# Mutations at the interface of a minibinder and a PhoU family protein

The target is a phosphate signaling complex PhoU family protein from an uncultured Anaerostipes species.

Target sequence: AVYMAGIVKKSDVVAVMNDHTHVQMMAARTIAMVTKAVDSFVKKDLDAANDVIKADDEVDDLFSKVKKEVISLIHQDPEKGEACVAIVMIAKYFERIGDHASNIAEWVEFSITGEYKGGSL

Starting minibinder sequence: MSKKKKKKSKSSLKKLLKRLKHLKKVLHKAEKLLDKYIKKAKKKKKKDDDDDDDDLEEIIIFFESVKKIIKEILKHLEILIKILFEEDDDD

Co-folded model of the target and the binder:
């Protein structure tokens, strides 16, 4: 199991998250993607599925921005290094969740379009 | 100034926690729905004609694939909640 117990102060992580809105934007976008992916599956909503697939690019862009921000912050304030590593780990988990939401949406899209026969997959 | 930043950070973090917990609820409901669909499709495949078994198998694979992905999302959410909120809630 992955854990950060006792290594990183929560108050330092909170402070970095508050000052670096791209991590919070990642979280919000990723949560919305998962919610919409589930909704597209439940309602068989092709437009919602397409929106989720496109939104994955936005999360990838945000992750790149978070990495650049963390590199800069570590350089400016090495005492925040462990909090910055935690932030990258948090961002990576959101990026992975976004990937998963996109994969759900791709499955929904294929199921709706009817383009697949049993033997062709 | 530092106190104001900490107050805003706590409010934002509480909002994130609520969103993550709500998302877990949505995903658990979706998982239960998928379990019902998988059971129904497997029962129909076992009972019925051979001509439609490939279509039912595709539907079962679809539902099982989505359920597996939902489980991975839930696993990642549990890790995120532990990183962000566990062990330091008293202060």
């Amino acid at each position: 199991a992955v854990y950060m117990a006792g290594i990183v102060k929560k108050s330092d992580v909170v402070a970095v998250m508050n000052d670096h809105t791209h991590v919070q934007m990642m979280a919000a976008r990723t949560i919305a993607m998962v919610t919409k992916a589930v909704d597209s599956f439940v309602k068989k909503d092709l437009d919602a599925a397409n929106d989720v697939i496109k939104a994955d690019d936005e999360v990838d862009d945000l992750f790149s921005k978070v990495k650049k921000e963390v590199i800069s912050l570590i350089h400016q304030d090495p005492e925040k290094g462990e909090a910055c590593v935690a932030i990258v780990m948090i961002a990576k988990y959101f990026e992975r969740i976004g990937d998963h939401a996109s994969n759900i949406a791709e499955w929904v899209e294929f199921s709706i379009t009817g383009e697949y026969k049993g033997g062709s997959l | 100034m530092s106190k104001k930043k900490k107050k805003k950070s706590k409010s934002s973090l509480k909002k994130l926690l609520k969103r993550l917990k709500h998302l877990k609820k949505v995903l658990h409901k979706a998982e239960k729905l998928l379990d019902k669909y998988i059971k129904k499709a497997k029962k129909k495949k076992k009972k019925d004609d051979d001509d439609d078994d490939d279509d039912l198998e595709e539907i079962i694979i679809f539902f099982e694939s989505v359920k597996k992905i939902i489980k991975e999302i839930l696993k990642h959410l549990e890790i995120l909640i532990k990183i962000l909120f566990e062990e330091d809630d008293d202060d």

All structures and changes in binding described here are computed, and none has been confirmed by measurement.

## The binder's helices at the target's Asn18 and His100

As a variant of the starting design, S9L is predicted to be a weaker binder. Ser9, in the binder's helix 1, touches the target's Val14 and hydrogen-bonds to its Asn18. Leucine touches both and reaches Ala15, but has no hydroxyl for the bond, while the binder's Val26 loses contact with the target's Val38. The added nonpolar contact apparently does not repay these losses, and the starting design remains the incumbent, the best design so far.

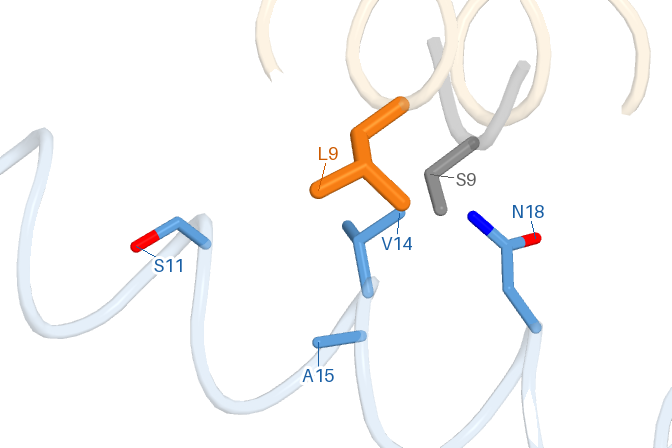
S9L beside the target's Val14, Ala15 and Asn18, with the old side chain in gray, the new one in orange and target residues in blue. Here and below, any dashes link polar atoms that lie close in one sampled model; the text goes by what most predictions agree on, which may be fewer bonds.

If I69V is made, the binder is expected to bind less well. Ile69, in binder helix 2, lies against the target's His100, Asn103 and Ile104. With valine, the complex cannot be modelled reliably. A shorter side chain may give up packing while offering nothing to the polar histidine and asparagine.

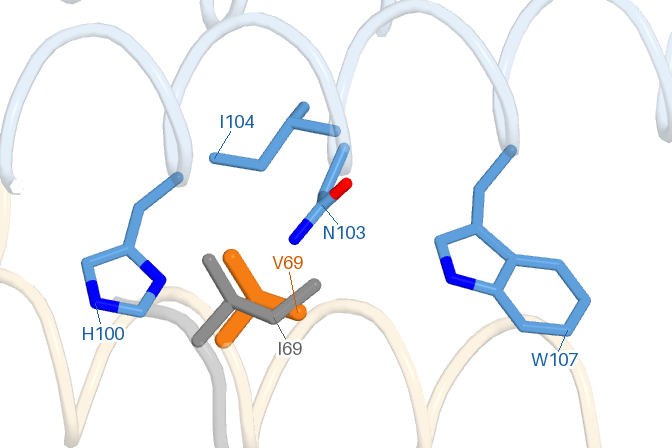
I69V with the target's His100, Asn103, Ile104 and Trp107.

I69N yields a binder predicted to grip the target more firmly than the incumbent. Asparagine keeps contact with the target's His100 and Ile104 and adds hydrogen bonds to His100 and Asn103. Elsewhere, the binder's Ile61 meets the target's Trp107, while its Val26 and Asp88 leave the target's Val38 and Lys10. An amide probably suits this partly polar patch better than either hydrocarbon side chain. I69N is carried forward.

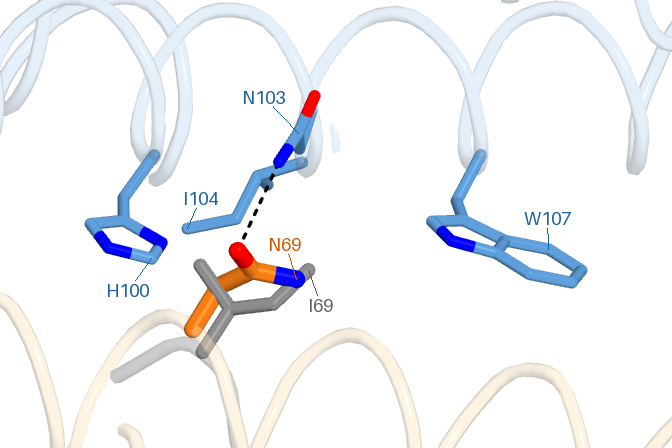
I69N with the target's His100, Asn103, Ile104 and Trp107.

## From the target's Phe94 and Ile31 to the binder's terminal loop

As a variant of the new incumbent, L80Y is a far weaker binder in the prediction. Leu80, in binder helix 2, nestles against the target's Ile90, Tyr93 and Phe94. Tyrosine gives no dependable binding arrangement, plausibly because this hydrophobic site has no room for a rigid ring and its hydroxyl.

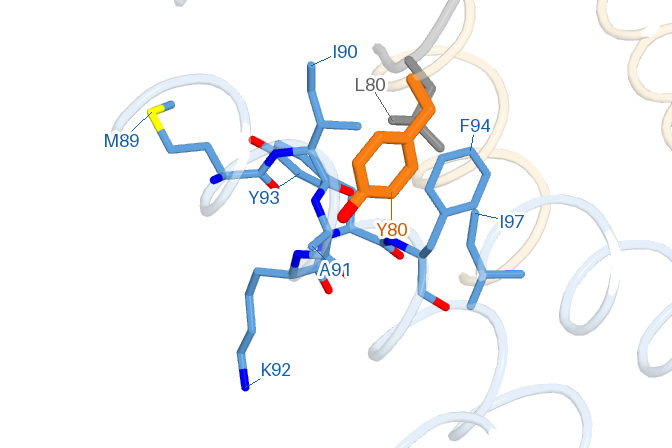
L80Y laid onto the earlier design's pose, with target residues including Ile90, Tyr93 and Phe94.

With R19Q, the binder should bind about equally well, according to the calculation. Arg19 in binder helix 1 rests against the target's Ile31, and glutamine does the same. The contact seems to use the side chain's flexible hydrocarbon stem and to need no charge. The incumbent keeps its arginine.

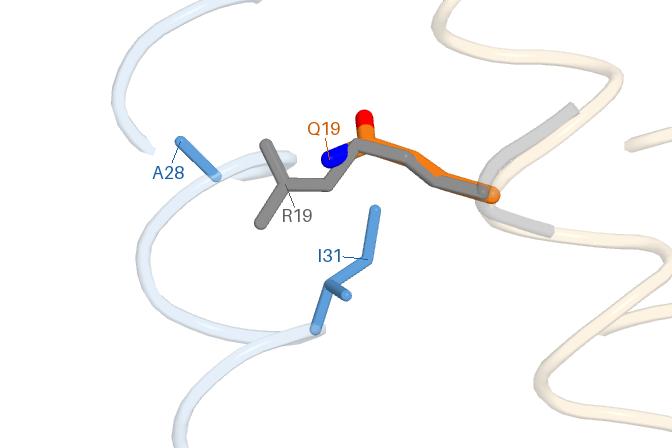
R19Q with the target's Ala28 and Ile31.

I73F yields a binder with a much looser predicted grip. In the incumbent, Ile73 of helix 2 sits among the target's Val34, Ile97 and His100, touching separate target helices. The phenylalanine variant has no trustworthy placement on the target, which suggests that the ring is too bulky for this central space.

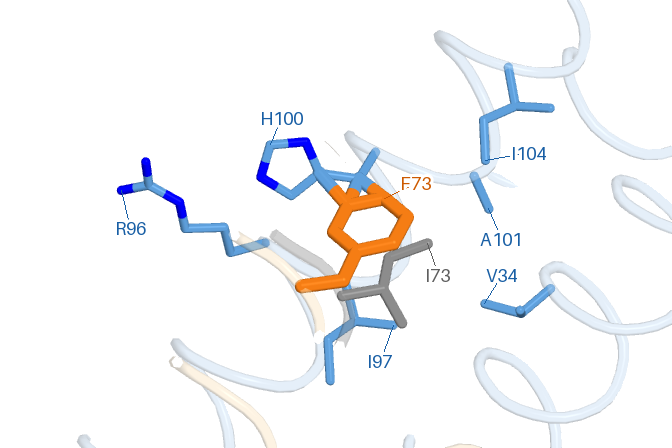
I73F among target residues including Val34, Ile97 and His100.

D88S is computed to be about as effective a binder as the incumbent. Asp88, in the binder's terminal loop, has no steady partner at this stage, and serine only grazes the target's Ala5. A hydrogen bond appears between the binder's Ser12 and the target's Gln24, without evident benefit. The loop position seems to contribute little, and the mutation is not kept.

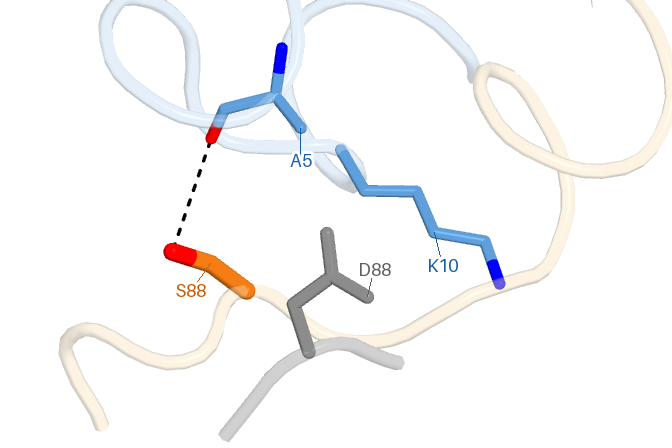
D88S with the target's Ala5 and Lys10.

If L27F is made, predicted binding becomes much worse. Leu27 in binder helix 1 contacts the target's Val34, and phenylalanine extends this to Val38. The binder's Val66 also reaches the target's Phe41, but its Ile73 loses the target's Val34. The ring may disturb the neighboring packing, although the contacts alone do not account for so large a decline.

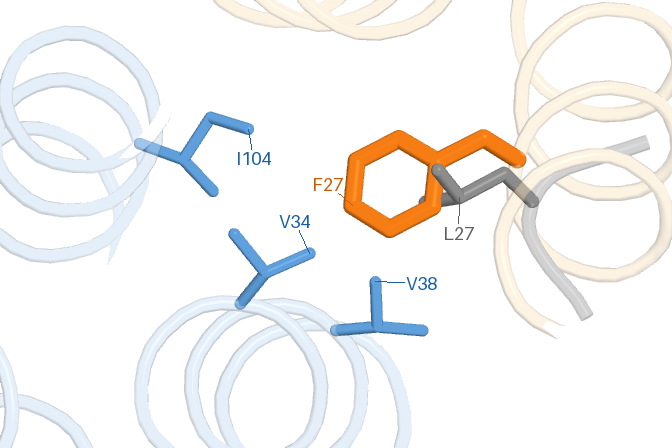
L27F with the target's Val34, Val38 and Ile104.

## Around the target's Met17, Ile31, His100 and Ile90

L84Y gives a binder expected to hold the target far less firmly. Leu84, near the end of binder helix 2, touches the target's Met17 in the incumbent. With tyrosine, no reliable complex emerges. The larger, more polar side chain may fit poorly where leucine makes a compact hydrophobic contact.

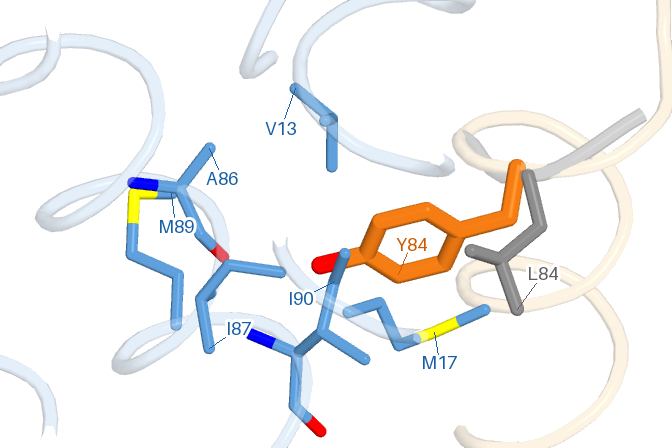
L84Y laid onto the earlier design's pose, with target residues including Val13, Met17 and Ile90.

As a variant of the incumbent, R19K is a comparably effective binder in the model. Lysine preserves the charge but only brushes the target's Ile31, where arginine makes fuller contact. Together with the glutamine result, this suggests that the binder's position 19 tolerates different flexible polar side chains. Arginine stays.

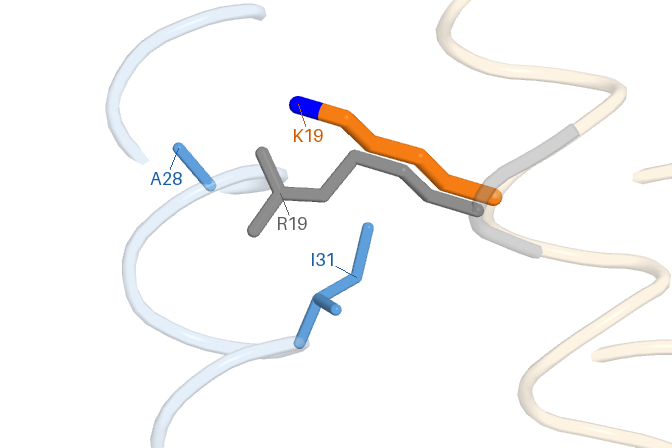
R19K with the target's Ala28 and Ile31.

If E72K is made, the binder is predicted to bind far worse. Glu72 of binder helix 2 lies against the target's His100, and the lysine variant cannot be placed with confidence. Charge reversal is a plausible cause, since a carboxylate is generally a better neighbor for histidine and the target's Arg96 is only a helical turn from His100. No salt bridge is modelled for the glutamate, however.

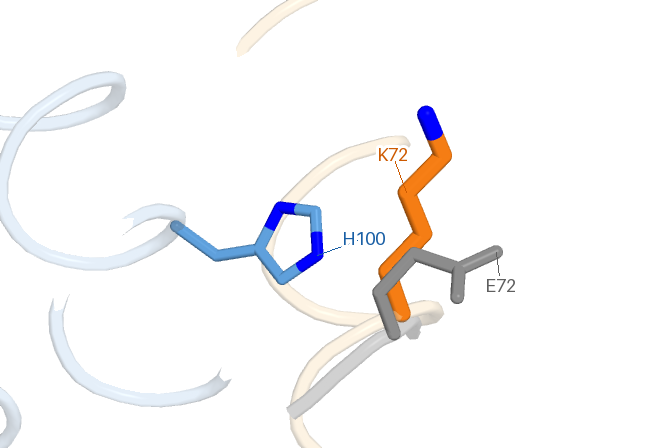
E72K with the target's His100.

I83M yields a firmer predicted grip than the incumbent's. Isoleucine and methionine at this position in binder helix 2 both contact the target's Ile90 and Tyr93, so a change of partners does not explain the gain. The flexible, unbranched methionine may fit the surface more closely, and it generally favors a helix more than isoleucine does. The incumbent becomes I69N+I83M.

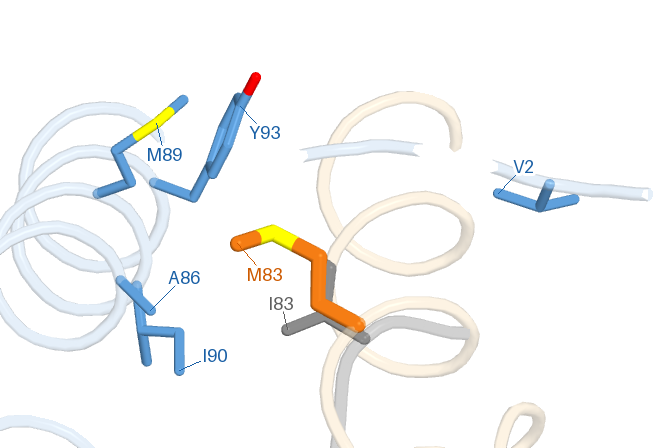
I83M with target residues including Met89, Ile90 and Tyr93.

## The target's Ile31 and Ile104

As a variant of this incumbent, R19Y is expected to be a much weaker binder. Tyrosine makes only glancing contact with the target's Ile31. Lysine's contact is similarly light and carries no clear cost, so reduced contact is an insufficient explanation. The binder's position 19 may instead be unable to accommodate a rigid aromatic ring.

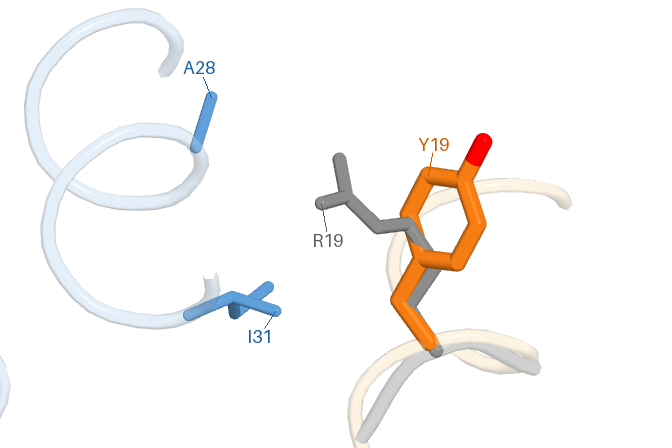
R19Y with the target's Ala28 and Ile31.

With I70A, the computed binding is far worse. Ile70 of binder helix 2 only skims the target's Ile104, as does alanine, so target contacts leave the result unexplained. The isoleucine may support the packing between the binder's own helices, which would suffer when most of the side chain is removed.

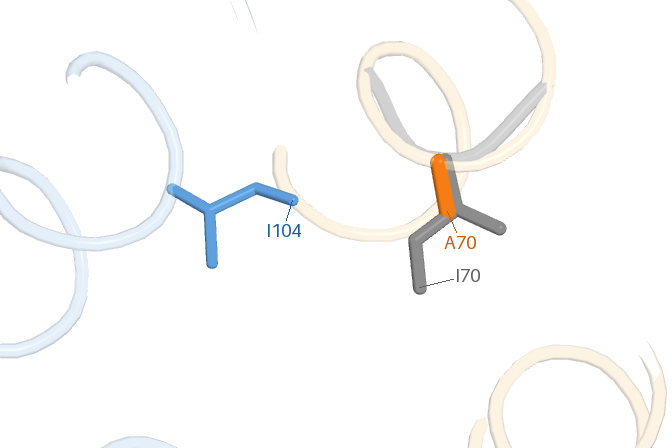
I70A with the target's Ile104.

L20A produces a binder modelled to grip much less firmly. Leu20 in binder helix 1 presses against the target's Ile31, which alanine hardly reaches. The binder's Leu13 and Leu16 gain contact with the target's Met17 and Ile31, respectively, but this apparently cannot make up for the hydrophobic bulk removed.

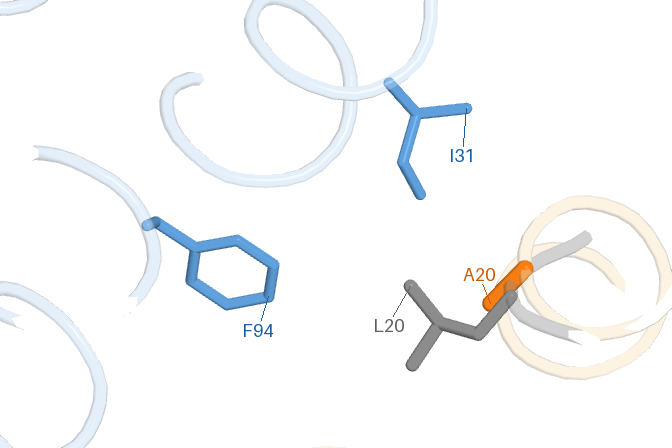
L20A with the target's Ile31 and Phe94.

L16R is predicted to be a far weaker binder than the incumbent. Leu16 in binder helix 1 lightly touches the target's Met17, Ala27 and Ile31, and arginine leaves the binding arrangement uncertain. These neighbors are all nonpolar, so a long, charged side chain probably finds nothing to compensate for its removal from water.

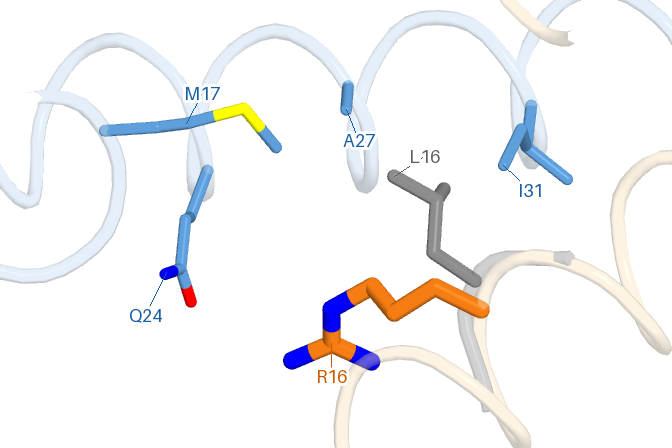
L16R laid onto the earlier design's pose, with the target's Met17, Gln24, Ala27 and Ile31.

## The target's Asn18 and Arg96

If S9L is made on the I69N+I83M background, the binder is expected to bind worse. Leucine again replaces the serine's hydrogen bond to the target's Asn18 with nonpolar contacts to its Val14, Ala15 and Asn18. This time no contact is lost elsewhere, which strengthens the inference that the missing bond matters.

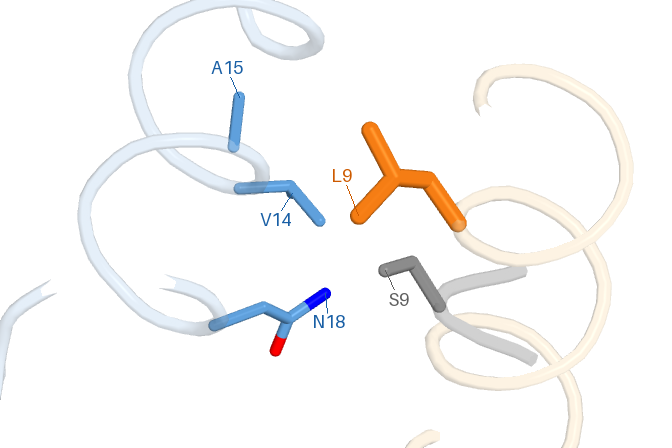
S9L with the target's Val14, Ala15 and Asn18.

H76D yields a binder that, compared with the incumbent, is predicted to grip more firmly. His76 in binder helix 2 contacts the target's Tyr93, Arg96 and Ile97. Aspartate retains these partners and forms a salt bridge with Arg96, while the binder's Met83 gains contact with the target's Met89. The new charge pairing is the likeliest source of the gain, and H76D is kept.

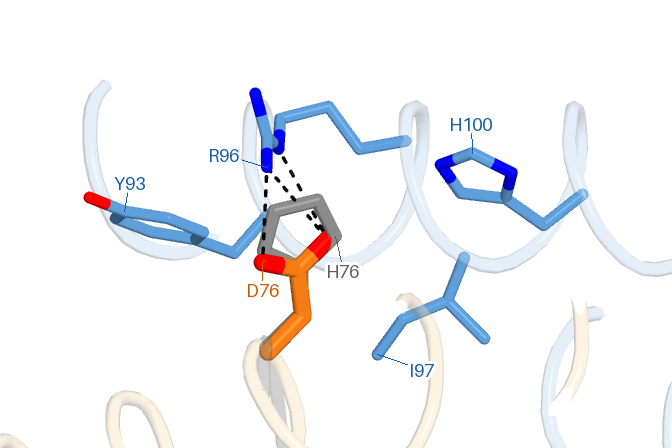
H76D with the target's Tyr93, Arg96, Ile97 and His100.

## What the target wants from a binder

The best design overall is I69N+H76D+I83M. Its interface is modelled with confidence, and it is predicted to bind far better than the starting design.

Final sequence: MSKKKKKKSKSSLKKLLKRLKHLKKVLHKAEKLLDKYIKKAKKKKKKDDDDDDDDLEEIIIFFESVKKNIKEILKDLEILIKMLFEEDDDD

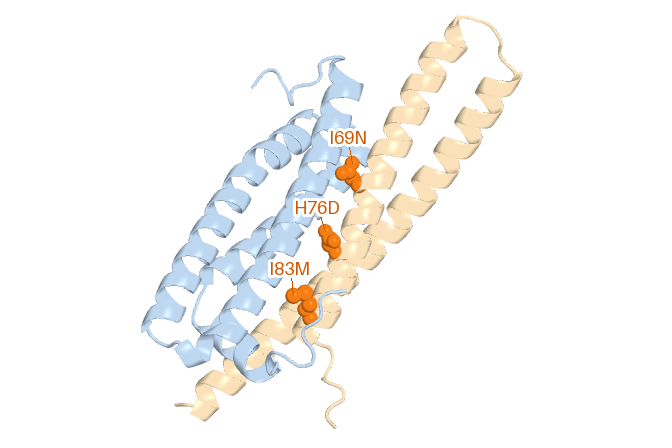
The whole final complex, with the target in pale blue, the binder in pale orange and the side chains that differ from the start as orange spheres.

The predictions favor a hydrophobic core of medium-sized aliphatic side chains. In helix 1, the binder's Leu20, Leu23 and Leu27 cover the target's Ile31 and Val34. In helix 2, its Ile73, Leu77, Leu80, Met83 and Leu84 cover a surface running from the target's Ile97 through Phe94 and Ile90 to Met17. The binder's Phe62 and Phe63 meet the target's Phe41, with Phe62 also reaching Trp107, although neither is varied here.

Beside this core, the predictions favor polar groups matched to specific partners: an amide at binder position 69 for the target's His100 and Asn103, and a carboxylate at 76 for its Arg96. Glutamate is preferred to lysine at binder position 72, and serine to leucine at 9, though Ser9 is not a steady contact in the final complex. Binder position 19 accepts arginine, lysine or glutamine, and 88 accepts aspartate or serine.

The computed results argue against the aromatic replacements tried at binder positions 19, 27, 73, 80 and 84, against alanine at 20 or 70, against valine at 69, and against arginine at 16. Positions 16 and 70 also show that a residue with little target contact is not necessarily free to change.